# Substitutions in a nanobody against a PAAR domain-containing protein

The target is a PAAR domain-containing protein from Gammaproteobacteria: MSYPVCLGDATSSGGRVVSCQLAGTHTINGKPPAVLGDKATCPLHSGEFAFIEGHPTRKLNGIPVVLHGHRLACGCQGVASHAMNVRVV

The starting binder is a 126-residue nanobody: EVQLVESGGGVVQPGGSLRLSCAASGFSVKDANMYWYRQAAGIERELIASIIRLGHPSYVKSVKGRFTISRDNSENTMYLQMNSLRAEDTGLYYCAKDERPAYAGAYPGEEMKYYWGQGTLVTVSS

The site combines target strands and loops. The nanobody's CDR2 and nearby framework lie against the strand carrying target F49 and A50, while CDR3 covers target E53 to P56 and L67 to R71. Between them sits target I52, which all three CDRs touch. The binder has an I52 of its own, and numbering runs sequentially along each chain, without an antibody scheme.

All structures and binding outcomes here come from computer prediction, not measurement. Each design is built on the best one so far, the incumbent, and compared with it. Substitutions are always in the binder.

Design 1. The model suggests that I52Y, H56Q and Y107I together leave affinity lower than before. In the incumbent's CDR2, I52 rests on target L36 and I52, and H56 on target Q21 and G37. In CDR3, Y107 lies against target H55 and P56. The variant cannot be placed reliably. Tyrosine may crowd position 52, but the three effects are inseparable, and the starting design stays.

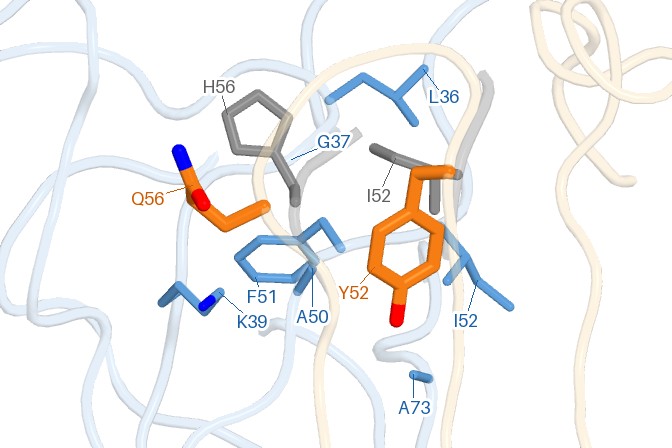
I52Y and H56Q laid onto the earlier pose near target L36, G37 and I52, with old side chains gray, new ones orange and target residues blue. Dashes in these pictures mark polar contacts in a single prediction; the discussion ignores those that don't recur across predictions.

Design 2. If Y35D, G105I and A106Q were made, binding would probably be compromised. Binder Y35 in CDR1 leans on target I52, binder G105 skims target G54 to P56, and the backbone of binder A106 hydrogen-bonds to target G54 and H70. No dependable pose emerges. A charge beside a hydrophobic residue could be costly, as could extra bulk in CDR3, and the set is dropped.

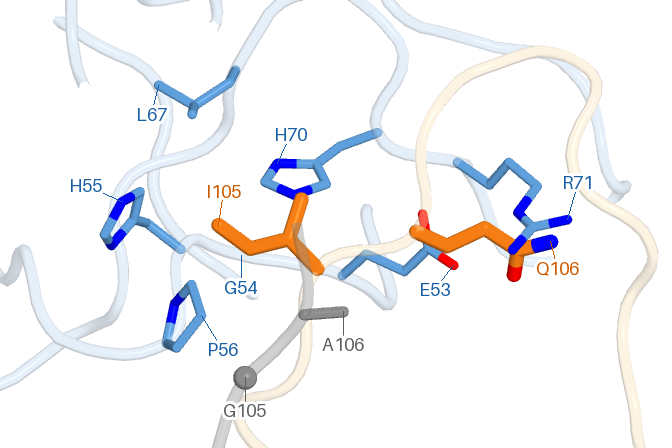
A106Q and G105I laid onto the earlier pose, with target G54, H55, P56 and H70.

Design 3. Once M112P is introduced, the nanobody is predicted to become a weaker binder. Its M112, in CDR3, stretches across target I52 and R71. Proline has less reach and constrains the backbone, either of which could explain the loss, though its own contacts are uncertain. Methionine stays.

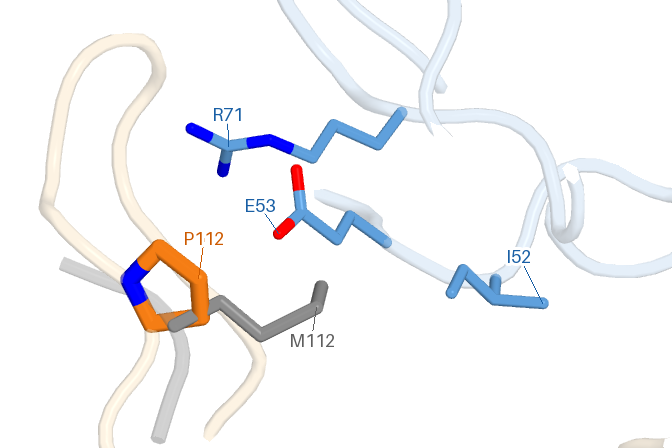
M112P beside target I52, E53 and R71.

Design 4. The model suggests that H56P with Y107G lowers affinity. This removes the histidine that meets target Q21 and G37 and the tyrosine that meets target H55 and P56, and the new binding position is unclear. Stiffening CDR2 or loosening CDR3 may add to the cost of lost packing. Neither substitution is kept.

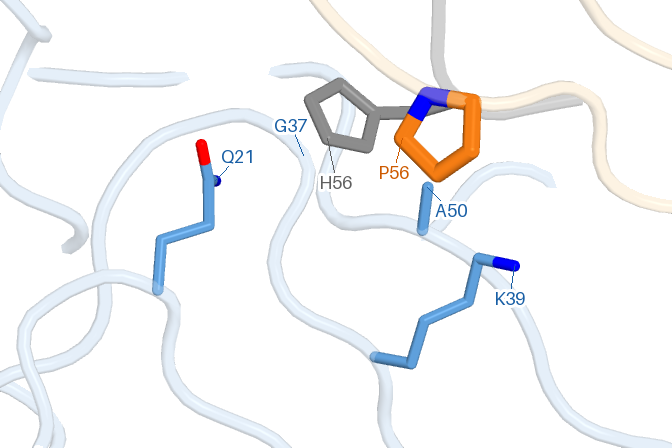
H56P laid onto the earlier pose, near target Q21, G37, K39 and A50.

Design 5. If R100H were made, binding would probably suffer. Binder R100 in CDR3 lies against target E53 and forms a salt bridge with it, although it is also near the like charge of target R71. Histidine is shorter and mostly neutral, so losing the bridge may outweigh any relief from repulsion. There is no reliable pose to check this against, and arginine remains.

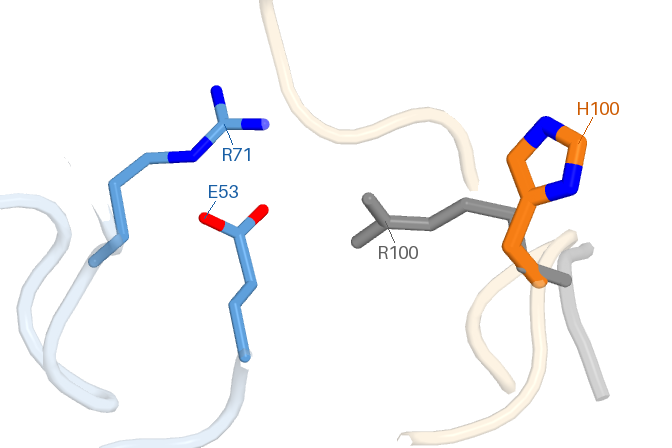
R100H with target E53 and R71.

Design 6. With N33F in place, the nanobody is expected to bind more weakly. Its N33, in CDR1, hydrogen-bonds to the backbone of target I52. The variant's contacts are unresolved, but a phenylalanine side chain cannot supply that bond and needs more room. The incumbent keeps asparagine.

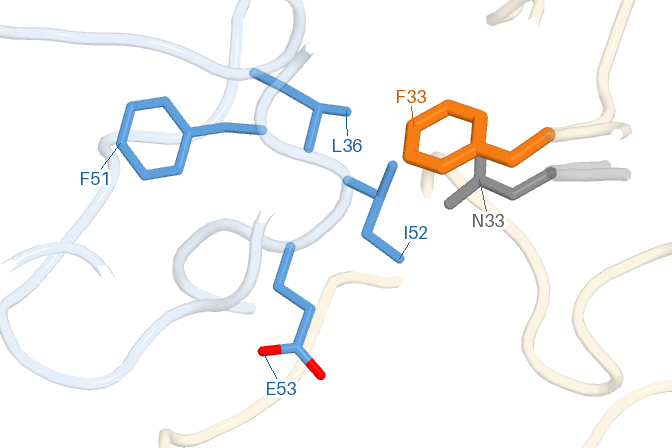
N33F near target L36, F51, I52 and E53.

Design 7. The model suggests that M112E leaves affinity lower than before. Glutamate might look like a partner for target R71, but the methionine it replaces also covers target I52. The variant finds no convincing pose, perhaps because a charge is hard to accommodate against that nonpolar surface. It is set aside.

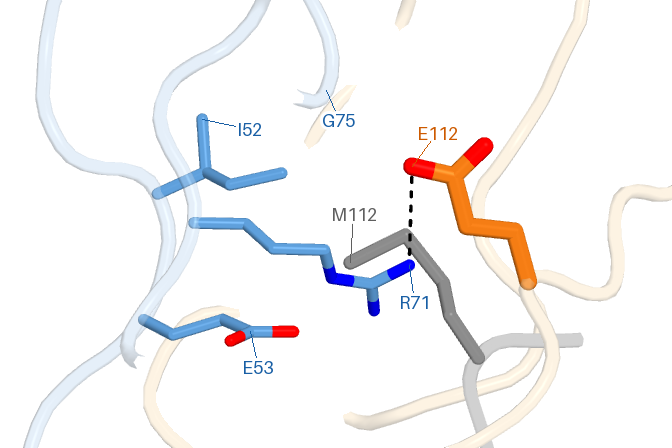
M112E among target I52, E53, R71 and G75.

Design 8. If Y35L, G105S and A106T were made, binding would probably be compromised. The binder gives up the tyrosine ring on target I52 and enlarges two small CDR3 residues lying close to target G54. Where the new side chains settle is unknown, and no single substitution can take the blame. The starting design is still the incumbent.

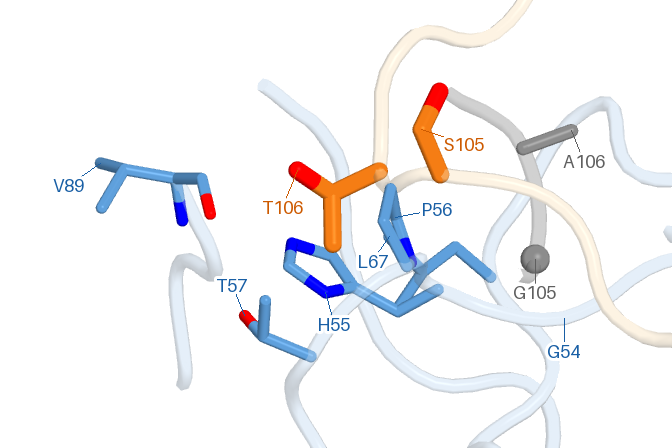
A106T and G105S laid onto the earlier pose, near target G54, H55, P56 and L67.

Design 9. Once M112Y is introduced, predicted binding is neither tighter nor weaker. Tyrosine keeps the contact with target R71 but loses target I52. Meanwhile, binder I52 trades target L36 and I52 for G37. Compared with proline and glutamate, this suggests that position 112 needs a large, uncharged side chain. With no clear gain, methionine stays.

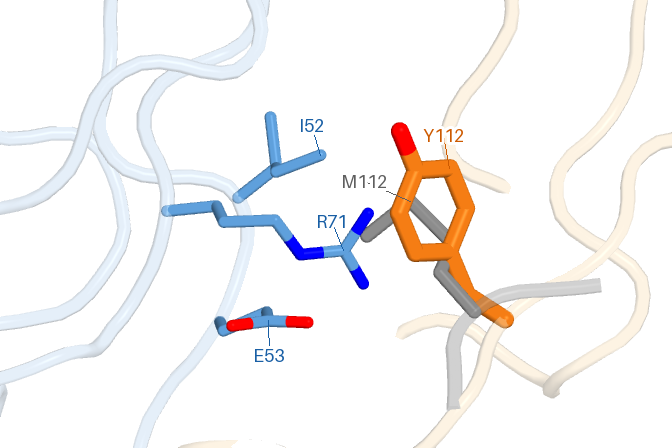
M112Y beside target I52, E53 and R71.

Design 10. The model suggests that Y35L with H56F leaves affinity higher than before. Binder L35 only brushes target I52 and A73, where tyrosine sat firmly on the former. Binder F56 keeps target Q21 but loses G37, and binder S58 loses its hydrogen bond to the backbone of target A50. These contacts do not explain the gain. Both substitutions enter the new incumbent.

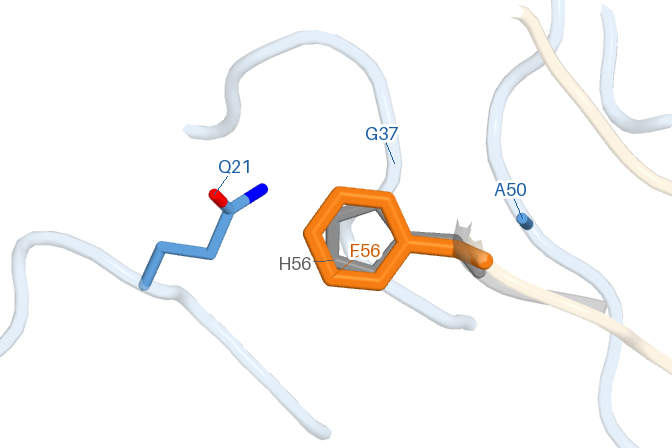
H56F near target Q21, G37 and A50.

Design 11. If F56Q were made, binding would probably be improved. The phenylalanine rests on target Q21, whereas glutamine has no lasting contact with the target. A polar side chain may suit a partly exposed spot better than a hydrophobic ring, though no new interaction accounts for the result. Binder Q56 is carried forward.

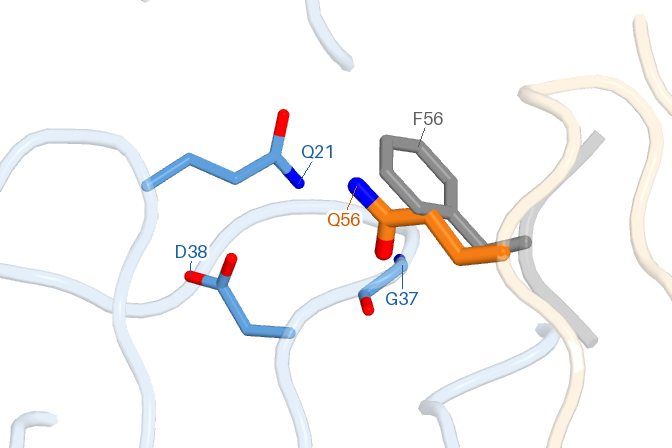
F56Q near target Q21, G37 and D38.

Design 12. Once Q56H, Y103G and G105P are introduced, the nanobody is predicted to become a much weaker binder. The incumbent's Q56 and Y103 have no steady partners, and its G105 merely grazes target G54 to P56, so little direct contact is at stake. Yet the variant cannot be positioned with confidence. Glycine and proline may reshape CDR3 in a way the rest of this binder cannot accommodate. The incumbent is unchanged.

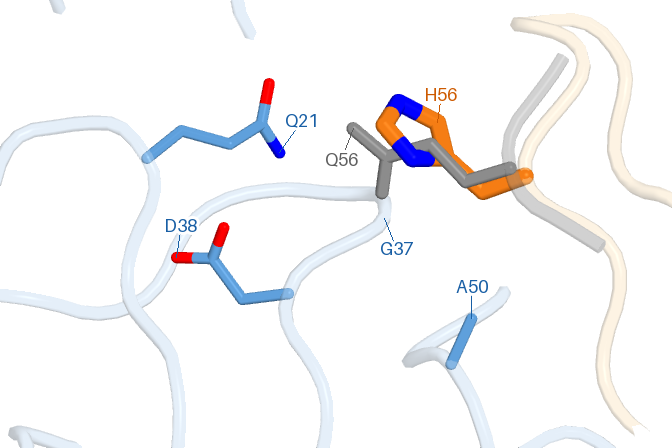
Q56H with target Q21, G37, D38 and A50.

Design 13. The model suggests that Y103G alone lowers affinity. Tyrosine has no steady hold on the target here, and glycine makes only a glancing approach to target K59 and P64. The extra backbone freedom may carry a cost that no new bond repays. Design 11 remains the incumbent.

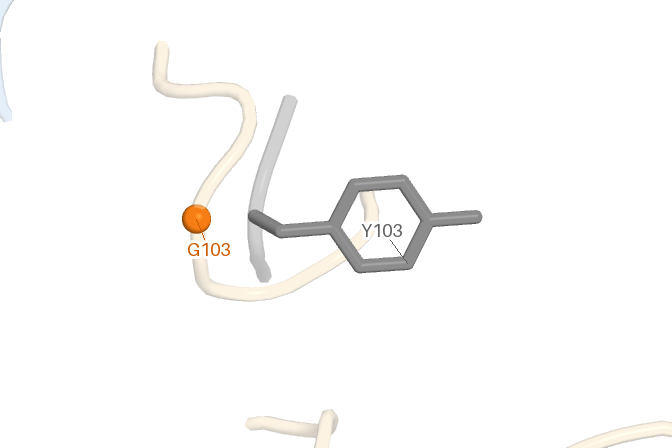
Y103G, with no target residue close enough to be drawn.

Design 14. If I52T, Q56H and G105P were made, binding would probably be improved. Binder I52 touched target A50 and I52, and the smaller threonine now meets target L36 and I52. Position 56, previously free, hydrogen-bonds to target Q21 and rests on L36 and G37, while binder P105 settles against target H70.

The pose also shifts. Binder A106 loses its backbone bonds to target G54 and H70, binder A102 bonds to target G54 instead, and binder Y103 reaches target P56. Target E53 loses its packing with binder R100 and gains a like-charged neighbour in binder D98. The new fit apparently outweighs these costs, and all three substitutions are kept.

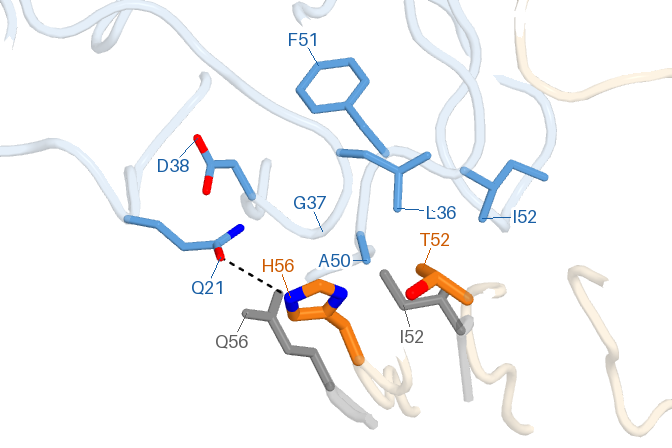
I52T and Q56H among target Q21, L36, G37, A50 and I52.

Design 15. Once Y103G is introduced into this incumbent, the nanobody is predicted to bind more tightly. The ring on target P56 is gone, but the glycine backbone hydrogen-bonds to target H70 and takes over target G54 from binder A102. Binder P105 extends to target L67 and H68, and binder H56 packs against target Q21. Unlike in design 13, flexibility seems to buy a close backbone fit, and this becomes the incumbent. It differs from design 12 only at binder position 52, which isolates a large predicted advantage for threonine over isoleucine in this setting.

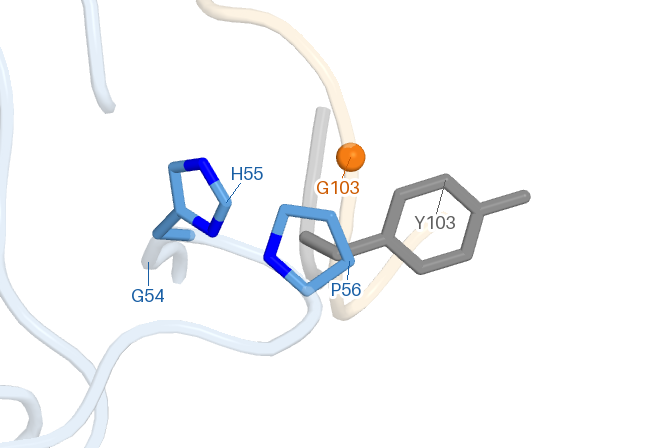
Y103G beside target G54, H55 and P56.

Design 16. The model suggests that Y59A, A102S and Y107S leave affinity far lower than before. All three original residues touch the target only lightly: binder Y59 at target G47 to F49, A102 at target G54 and P56, and Y107 at target Q77. Afterward, the first two retain only faint contact, while the backbones of binder S107 and G109 bond to target Q77. Binder S58 loses its bond to target A50, but design 10 tolerated that, so the contacts do not explain so large a drop. The tyrosines may help support the binder's own loops. None of these substitutions is kept.

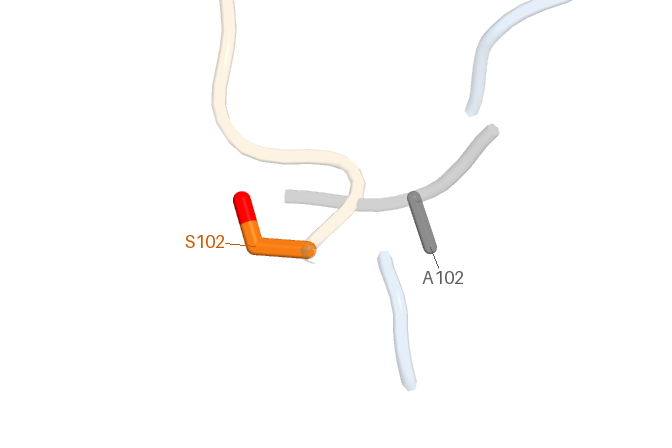
A102S with the old binder laid onto the new pose, and no target residue close enough to be drawn.

Design 17. If P101W were made, binding would probably be about the same. This CDR3 proline skirts target I52 to G54, and tryptophan only brushes target P56. Elsewhere, binder P105 reaches target M1 and the backbone of binder G109 bonds to target Q77, without evident benefit. Design 15 stays as the incumbent.

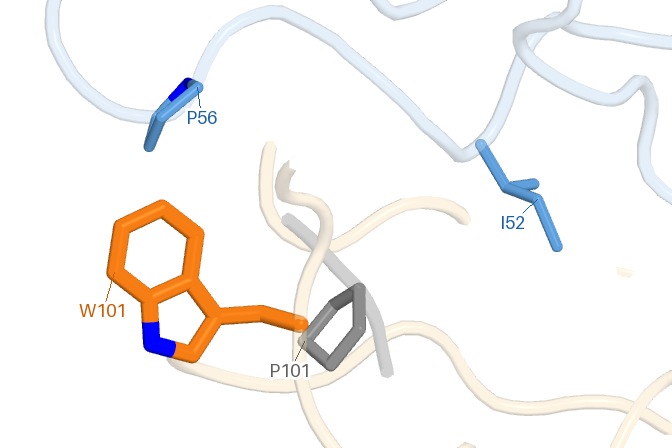
P101W near target I52 and P56.

Design 18. Once L35W, H56Q and A104Y are introduced, the nanobody is predicted to become a tighter binder. Where leucine hardly reached target A73, tryptophan hydrogen-bonds to that residue's backbone and lies against target I52. Binder Q56 keeps target G37 but releases Q21 and L36, and position 104 remains a light contact near target H70. Binder G109 gains a backbone bond to target Q77, while binder L47 loses target A73. Tryptophan's broad ring and hydrogen-bond donor are a plausible source of the gain, though no variant isolates it. All three substitutions are carried forward.

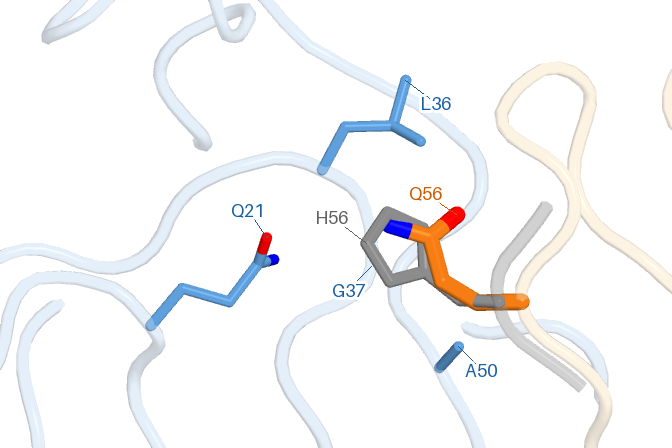
H56Q near target Q21, L36, G37 and A50.

Design 18 is the best overall, with a confidently modelled interface and predicted binding far better than the start. Its sequence is: EVQLVESGGGVVQPGGSLRLSCAASGFSVKDANMWWYRQAAGIERELIASITRLGQPSYVKSVKGRFTISRDNSENTMYLQMNSLRAEDTGLYYCAKDERPAGYPAYPGEEMKYYWGQGTLVTVSS

It differs from the starting nanobody by Y35W, I52T, H56Q, Y103G, A104Y and G105P.

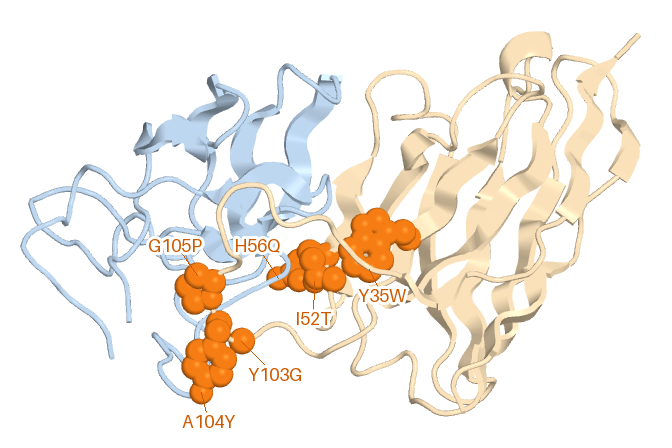
The whole final complex, with the target pale blue, the binder pale orange and side chains that differ from the start as orange spheres.

The predictions favor a binder that covers target I52 with nonpolar surface and hydrogen-bonds to the target backbone nearby. Binder N33 supplies a small polar side chain, W35 a large ring with a donor, and M112 a long, uncharged side chain for which tyrosine is an acceptable replacement. Alongside them, binder T52, R53 and L54 gather around target L36, while binder L47, S58 and V60 cover target F49. Position 52 does best with a small threonine given the final CDR3, and position 56 accepts polar glutamine or histidine.

In CDR3, the predictions favor a shape that brings backbone close to the target. Binder G103 and P105 fit against target H70, the backbone from binder A106 to E111 bonds to target G69, R71 and Q77, and the acidic binder E110 forms a salt bridge with target R71.

They argue against proline or glutamate at binder position 112, phenylalanine at 33 and, at least in the starting pose, histidine for R100. They also disfavor replacing binder Y59, A102 and Y107 together with small residues. Glycine at 103 is favored only conditionally, so it is best kept with the T52 and P105 that accompany it in the best designs.